Biochemist: An arginine on one helix of this YCII-related domain-containing protein meets both side chain and backbone of a nanobody's CDR3. What surrounds it?

The target is: MRIICLLLLGTFLATPGFAQGNSVAGQEEPLPLPTEWETYYVMLIRPGPVVEWQNEALQELMNDHIQYQLRLQADGRAIAAGGVAPDSTAAAPLVGFTLLRASSLEEAKLWAEADPAVAAGRFSAEVRTWYVPAGRLSRRD

The starting nanobody is: QVQLVESGGGLVQAGGSLRLSCAASGSDSSINIIGWYRQAPGKQRELVAAIIRRDRLYYADSVKGRFTLSRDNAKNTVYLQMNSLKPEDTAVYYCNVEGRGRYWGQGTQVTVSS

In silico complex, binder last:
Amino acid sequence: MRIICLLLLGTFLATPGFAQGNSVAGQEEPLPLPTEWETYYVMLIRPGPVVEWQNEALQELMNDHIQYQLRLQADGRAIAAGGVAPDSTAAAPLVGFTLLRASSLEEAKLWAEADPAVAAGRFSAEVRTWYVPAGRLSRRD
Amino acid sequence: QVQLVESGGGLVQAGGSLRLSCAASGSDSSINIIGWYRQAPGKQRELVAAIIRRDRLYYADSVKGRFTLSRDNAKNTVYLQMNSLKPEDTAVYYCNVEGRGRYWGQGTQVTVSS
Repeated sequence: MRIICLLLLGTFLATPGFAQGNSVAGQEEPLPLPTEWETYYVMLIRPGPVVEWQNEALQELMNDHIQYQLRLQADGRAIAAGGVAPDSTAAAPLVGFTLLRASSLEEAKLWAEADPAVAAGRFSAEVRTWYVPAGRLSRRD
Repeated sequence: QVQLVESGGGLVQAGGSLRLSCAASGSDSSINIIGWYRQAPGKQRELVAAIIRRDRLYYADSVKGRFTLSRDNAKNTVYLQMNSLKPEDTAVYYCNVEGRGRYWGQGTQVTVSS
């Protein structure tokens, strides 16, 4: 049986903006420490426990998974989602990454568990809290 | 397509109870979330309670022990029993179902007076 490796090549565009108009000369000055933090959640996707699939069933499941990930982005629950090239030396390689904007870790875990591929056992998902200085990520509004 | 109709909201004094109902019609091939969100004026919509994968229950910390989620498969209906209501439970409550699509009801107002 062939294991289909999901590789979603996403471009993450991070354009850091530096404030102008405060008298910060551009010469090796320390940057100010963050005073405010935002909380995000990282959905880490790995191969799951179910490894045998009929070809058409797997293709339909992968389409449903992709649609779910796209909907998370379209409705603002996810900032970005994409495939990760697997590390061939790892026993359970990371194969996907989704950056979630949830109100709590529990809500983020619920969204991860509701992914059709996670629900069916094709993937497993781990959700971790990620703290980021405020204003560093693009918002979908 | 799935259509959702909420009912059972209203005005109640603090300490009282309400039972919200969500009747579902239509179909979706891959329903994985059935639950309730709420939105108070000026606040973001928040998840209150959900059934995931038919049998896992989630409750927000603010409602644990007071709210109970259940369903009647014969009537295709999900219930939220809300006991020991507090003024901070005042919100519009929305039924939510997610499968291949994401579906919302029109909402039902719950107002808890002190």

Structural biologist: These structures and binding effects come from a prediction model, so they are plausible guesses rather than measurements. Numbering runs sequentially along each chain, with no antibody scheme. That arginine, Arg71, joins target Arg77 in pairing with binder Glu98. Nearby, binder Arg100 and Arg102 reach acidic side chains, while CDR1 and CDR2 cover the target's Leu110 and Ala114.

Biochemist: What comes of the first trial, I33A with E98Y?

Structural biologist: Predicted affinity falls sharply. In CDR1, Ile33 lies against target Leu110 and Ala114, while Glu98 in CDR3 touches target Tyr68 besides pairing with the arginines. The variant cannot be placed reliably. Lost nonpolar bulk, lost charge or both could be responsible.

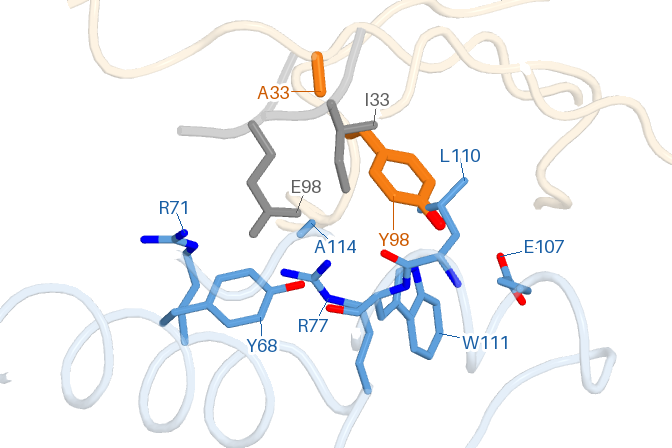
I33A and E98Y are overlaid on the earlier pose near target Tyr68, Arg71, Arg77, Leu110 and Ala114, with old side chains gray, new ones orange and target residues blue. Each close-up shows one of several predicted models, with close polar atoms joined by dashes; a bond that most other predictions lack is treated as absent in the text.

Biochemist: And E98Q with R102Y?

Structural biologist: The pair is predicted to impair binding severely, and no dependable pose emerges. Glutamine has glutamate's shape without its charge, and tyrosine cannot reproduce the salt bridge from CDR3's Arg102 to target Asp75. Weaker charge pairing is a plausible cause.

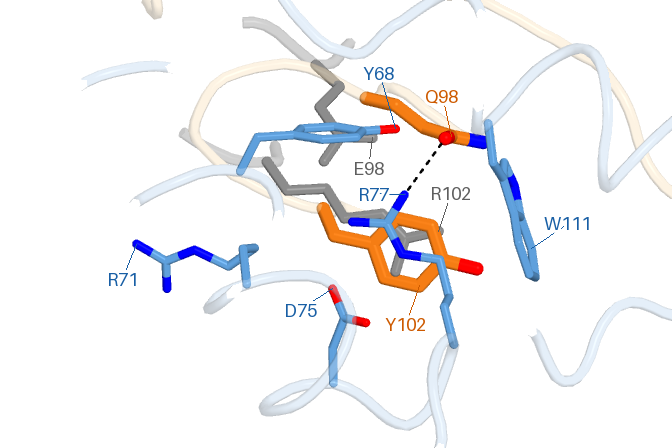
E98Q and R102Y are shown with target Arg71, Asp75 and Arg77.

Biochemist: What does G99R do in CDR3?

Structural biologist: It makes the nanobody less likely to bind, by the model. The backbone of Gly99 hydrogen-bonds to target Arg71, whereas the variant's placement is uncertain. The contacts do not reveal why.

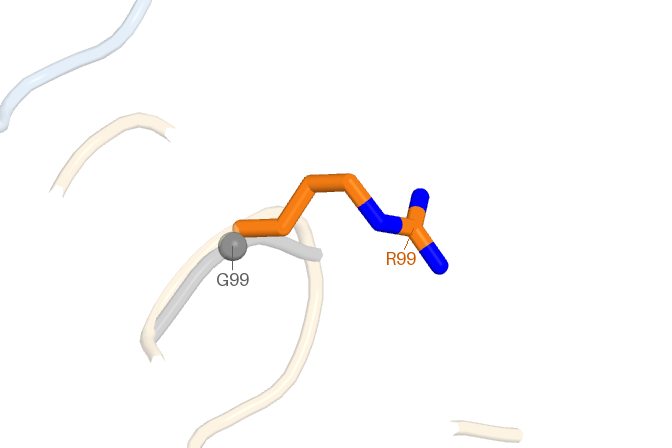
G99R is shown with no target residue near enough to draw.

Biochemist: How about A50M in CDR2?

Structural biologist: It is predicted to diminish binding. Ala50 only grazes target Leu110, and with methionine the model finds no convincing arrangement. There may be too little room for a long side chain.

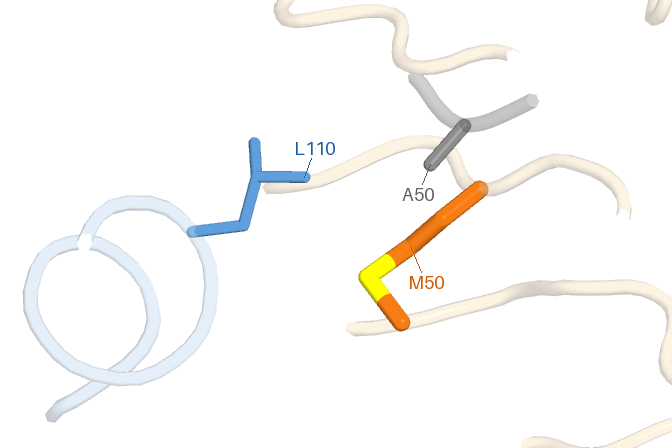
A50M appears beside target Leu110.

Biochemist: And N32H in CDR1?

Structural biologist: Predicted affinity falls. Histidine still rests on target Ala114 but loses asparagine's hydrogen bond to that residue's backbone, perhaps because the ring positions its donor differently. Binder Glu98 also leaves target Tyr68, and binder Arg100 loses its salt bridge to target Glu60.

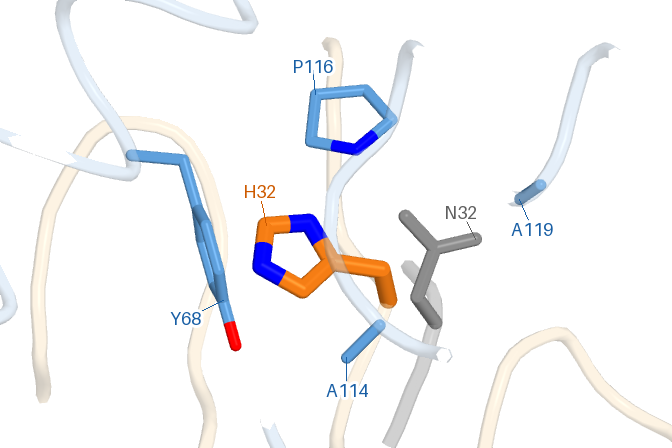
N32H is shown near target Tyr68, Ala114, Pro116 and Ala119.

Biochemist: What happens with Y58L and R102V?

Structural biologist: Predicted affinity is essentially unchanged, so the starting design remains the incumbent. In CDR2, Leu58 keeps tyrosine's contacts with target Glu106 and Leu110 and adds Lys109. Val102 gives up the salt bridge to target Asp75, but also removes a positive charge beside target Arg77. These effects, and mixed shifts elsewhere, may cancel.

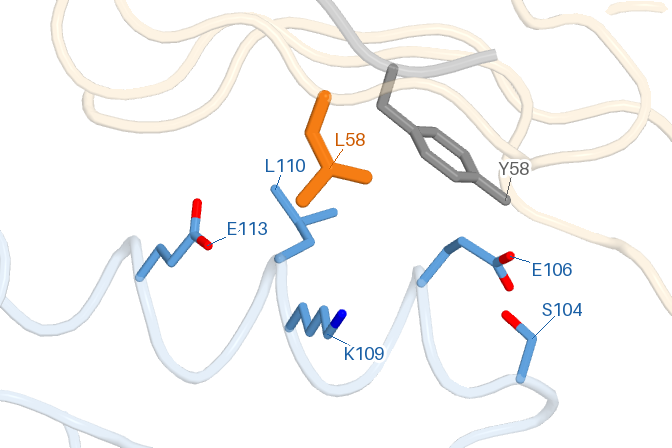
Y58L is shown with target Glu106, Lys109 and Leu110.

Biochemist: What about I33M with Y58F?

Structural biologist: Together they are predicted to improve binding, and this becomes the incumbent. Met33 touches target Leu110 but no longer Ala114, while Phe58 keeps tyrosine's partners without the hydroxyl. Elsewhere, framework Tyr37 gains a hydrogen bond to target Trp111, and binder Ala50 and Ile52 settle against target Leu110 and Glu113, respectively, though Asn32 eases off target Ala114. The nanobody may sit better on this helix, but neither mutation can be credited alone.

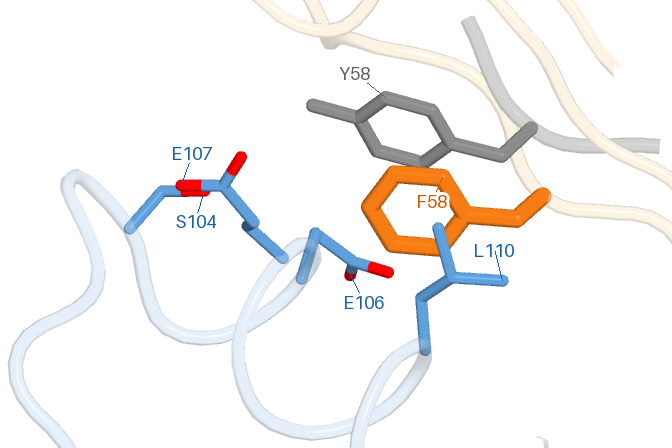
Y58F appears near target Glu106, Glu107 and Leu110.

Biochemist: From there, what do F58Y and G101M do?

Structural biologist: They make binding far less likely, by the model, and leave no trustworthy pose. Phe58 lies on target Glu106 and Leu110, and Gly101 in CDR3 just brushes target Arg71. Since the starting design accommodates Tyr58, I suspect Met101, which could crowd the site or restrict the loop, though the trial does not isolate it.

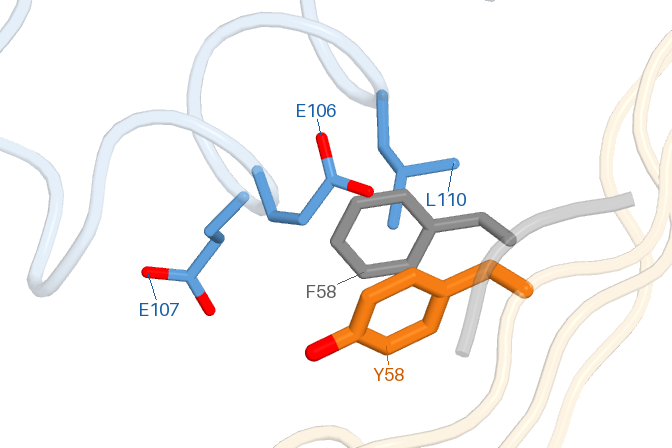
F58Y is shown with target Glu106, Glu107 and Leu110.

Biochemist: And R100F on its own?

Structural biologist: Predicted affinity falls steeply. Binder Arg100 forms salt bridges with target Glu60 and Asp64, while its backbone hydrogen-bonds to target Arg71. The variant has no reliable placement, probably because an uncharged ring cannot pair with that acidic patch.

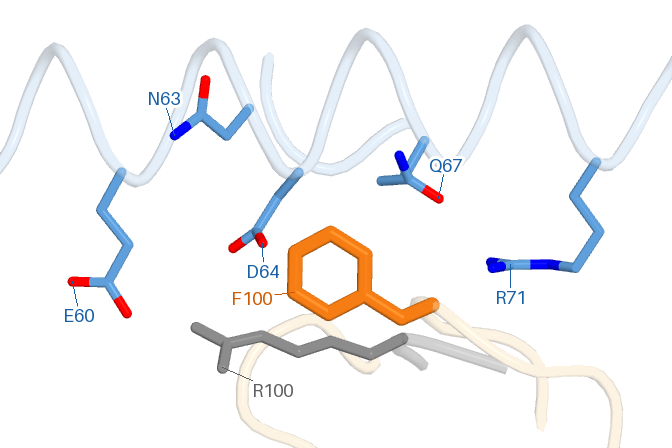
R100F is overlaid on the earlier pose near target Glu60, Asp64 and Arg71.

Biochemist: How does E98P fare?

Structural biologist: It is predicted to diminish binding greatly, with no clear docking position. Proline removes the carboxylate that pairs with target Arg71 and Arg77, and its ring may also distort the start of CDR3.

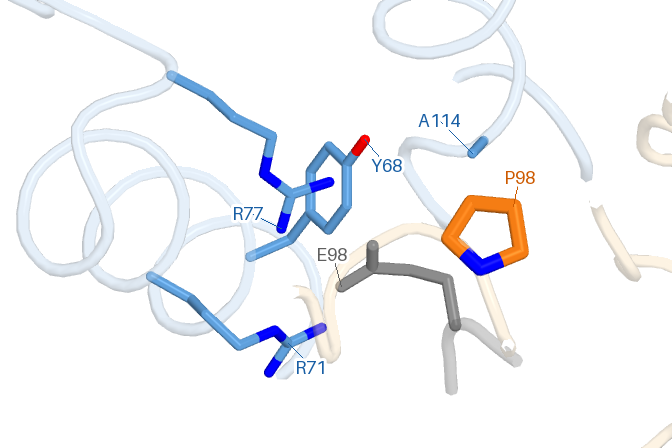
E98P is overlaid on the earlier pose beside target Tyr68, Arg71, Arg77 and Ala114.

Biochemist: What about I34M in CDR1?

Structural biologist: Predicted affinity rises, and Met34 joins Met33 and Phe58 in the incumbent. Neither isoleucine nor methionine makes a persistent target contact here, so contacts do not explain the gain. This position usually faces the nanobody's core, and might influence how the loop sits.

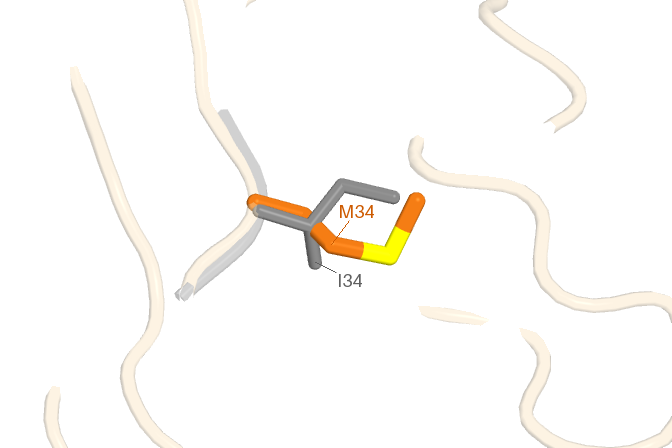
I34M is shown with no target residue within drawing range.

Biochemist: What does G99R do on this incumbent?

Structural biologist: Predicted binding stays about level, so Gly99 is retained. Arginine preserves the hydrogen bond to target Arg71, which needs only backbone atoms. The same mutation is predicted to impair binding in the starting design, so its effect appears to depend on the surrounding sequence.

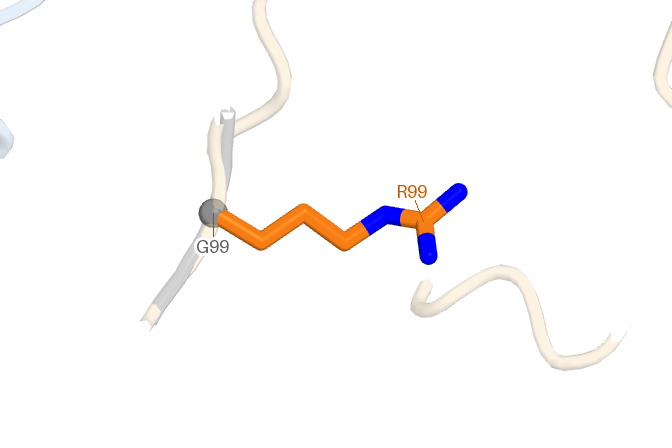
G99R appears without any target residue close enough to include.

Biochemist: And I52T with F58A, both in CDR2?

Structural biologist: The pair is predicted to boost binding, and both mutations enter the incumbent. Thr52 loses isoleucine's contact with target Ala114 but stays against Leu110 and Glu113, adding a hydrogen bond to the latter. Its methyl and hydroxyl seem suited to this boundary between nonpolar and charged surface.

Phe58, which by now reaches target Glu106, Lys109, Leu110 and Glu113, shrinks to an alanine touching only Leu110. Binder Asn32 gains contact with target Ala114 and Ala119, while binder Leu47 and Arg53 lose some contact. The separate contributions of the mutations remain unknown.

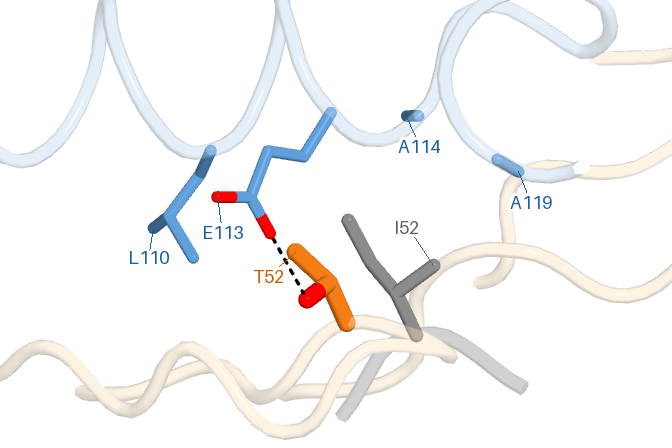
I52T is shown with target Leu110, Glu113, Ala114 and Ala119.

Biochemist: What follows from T52I with R100H?

Structural biologist: Binding becomes less likely, by the model. Ile52 cannot make the hydrogen bond to target Glu113. His100 keeps the backbone bond to target Arg71 but loses the salt bridges to Glu60 and Asp64, as fits a shorter, mostly neutral side chain. Binder Arg54 also lets go of target Ala119. Either mutation could account for the decline.

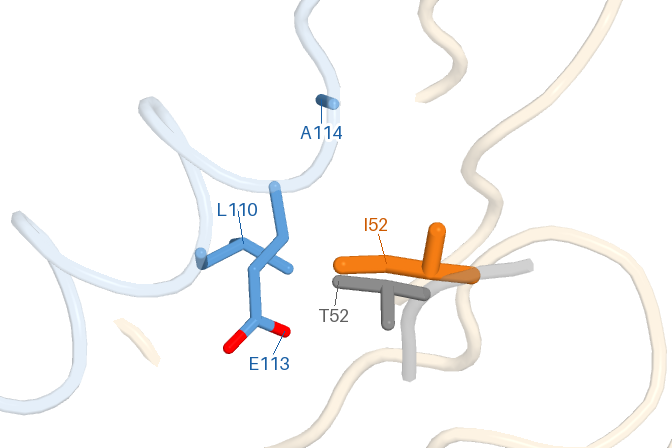
T52I appears beside target Leu110, Glu113 and Ala114.

Biochemist: How about Y59R with E98D?

Structural biologist: They are predicted to impair binding. In CDR2, Tyr59 has no lasting target contact, while Arg59 hydrogen-bonds through its backbone to target Glu106. Asp98 still pairs with target Arg71 and Arg77 but no longer lies against Tyr68 and Ala114. Glutamate's length may therefore matter as well as its charge, although Arg59 could share the blame.

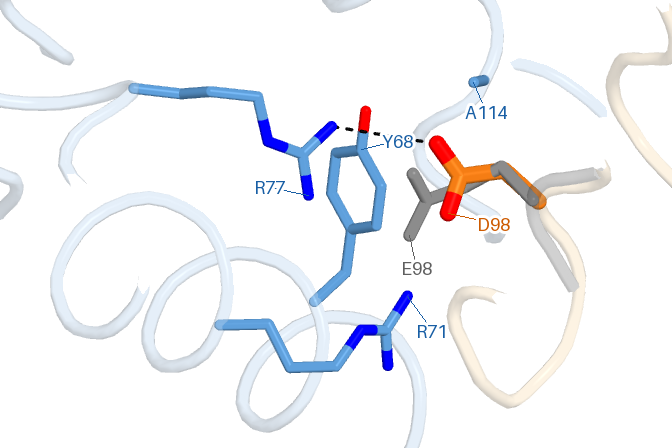
E98D is shown with target Tyr68, Arg71, Arg77 and Ala114.

Biochemist: And Y59R with E98N?

Structural biologist: Predicted affinity falls, and the incumbent stands. Arg59 makes the same backbone bond, but neutral Asn98 forms no salt bridges and only skims target Tyr68, Arg77 and Ala114. Binder Gly99 also loses its hydrogen bond to target Arg71, suggesting that the acid helps hold this region together.

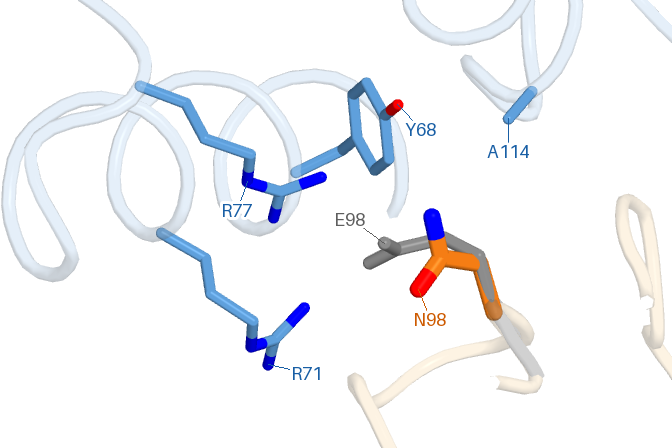
E98N appears among target Tyr68, Arg71, Arg77 and Ala114.

Biochemist: Which design comes out best overall?

Structural biologist: The one carrying I33M, I34M, I52T and Y58A, which by the model is far more likely to bind than the start.

Its sequence is: QVQLVESGGGLVQAGGSLRLSCAASGSDSSINMMGWYRQAPGKQRELVAAITRRDRLAYADSVKGRFTLSRDNAKNTVYLQMNSLKPEDTAVYYCNVEGRGRYWGQGTQVTVSS

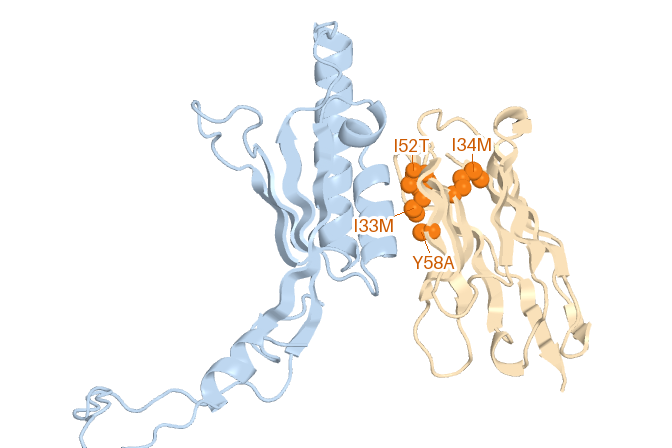
The whole final complex shows the target in pale blue and the binder in pale orange, with side chains that differ from the start as orange spheres.

Biochemist: So what does this target want from a binder?

Structural biologist: The predictions favor matched charges in CDR3: glutamate at 98 for target Arg71 and Arg77, and arginine at 100 for target Glu60 and Asp64, with the loop's backbone also engaging Arg71. Binder Arg102 seems more negotiable.

Around target Leu110 and Ala114, they favor nonpolar cover from binder Met33, Leu47, Ala50 and Ala58, with no need for a ring at 58. Hydrogen bonds border that patch, from binder Asn32 and Arg54 to the target backbone, from Tyr37 to target Glu107 and Trp111, and from Thr52 to target Glu113, which also pairs with binder Arg56. Methionine at binder position 34 is favored without steady contact.

They argue against neutralizing 98 or 100 and against histidine at 32 or methionine at 50. Less certainly, they also discourage shortening 98 or adding bulk at 101.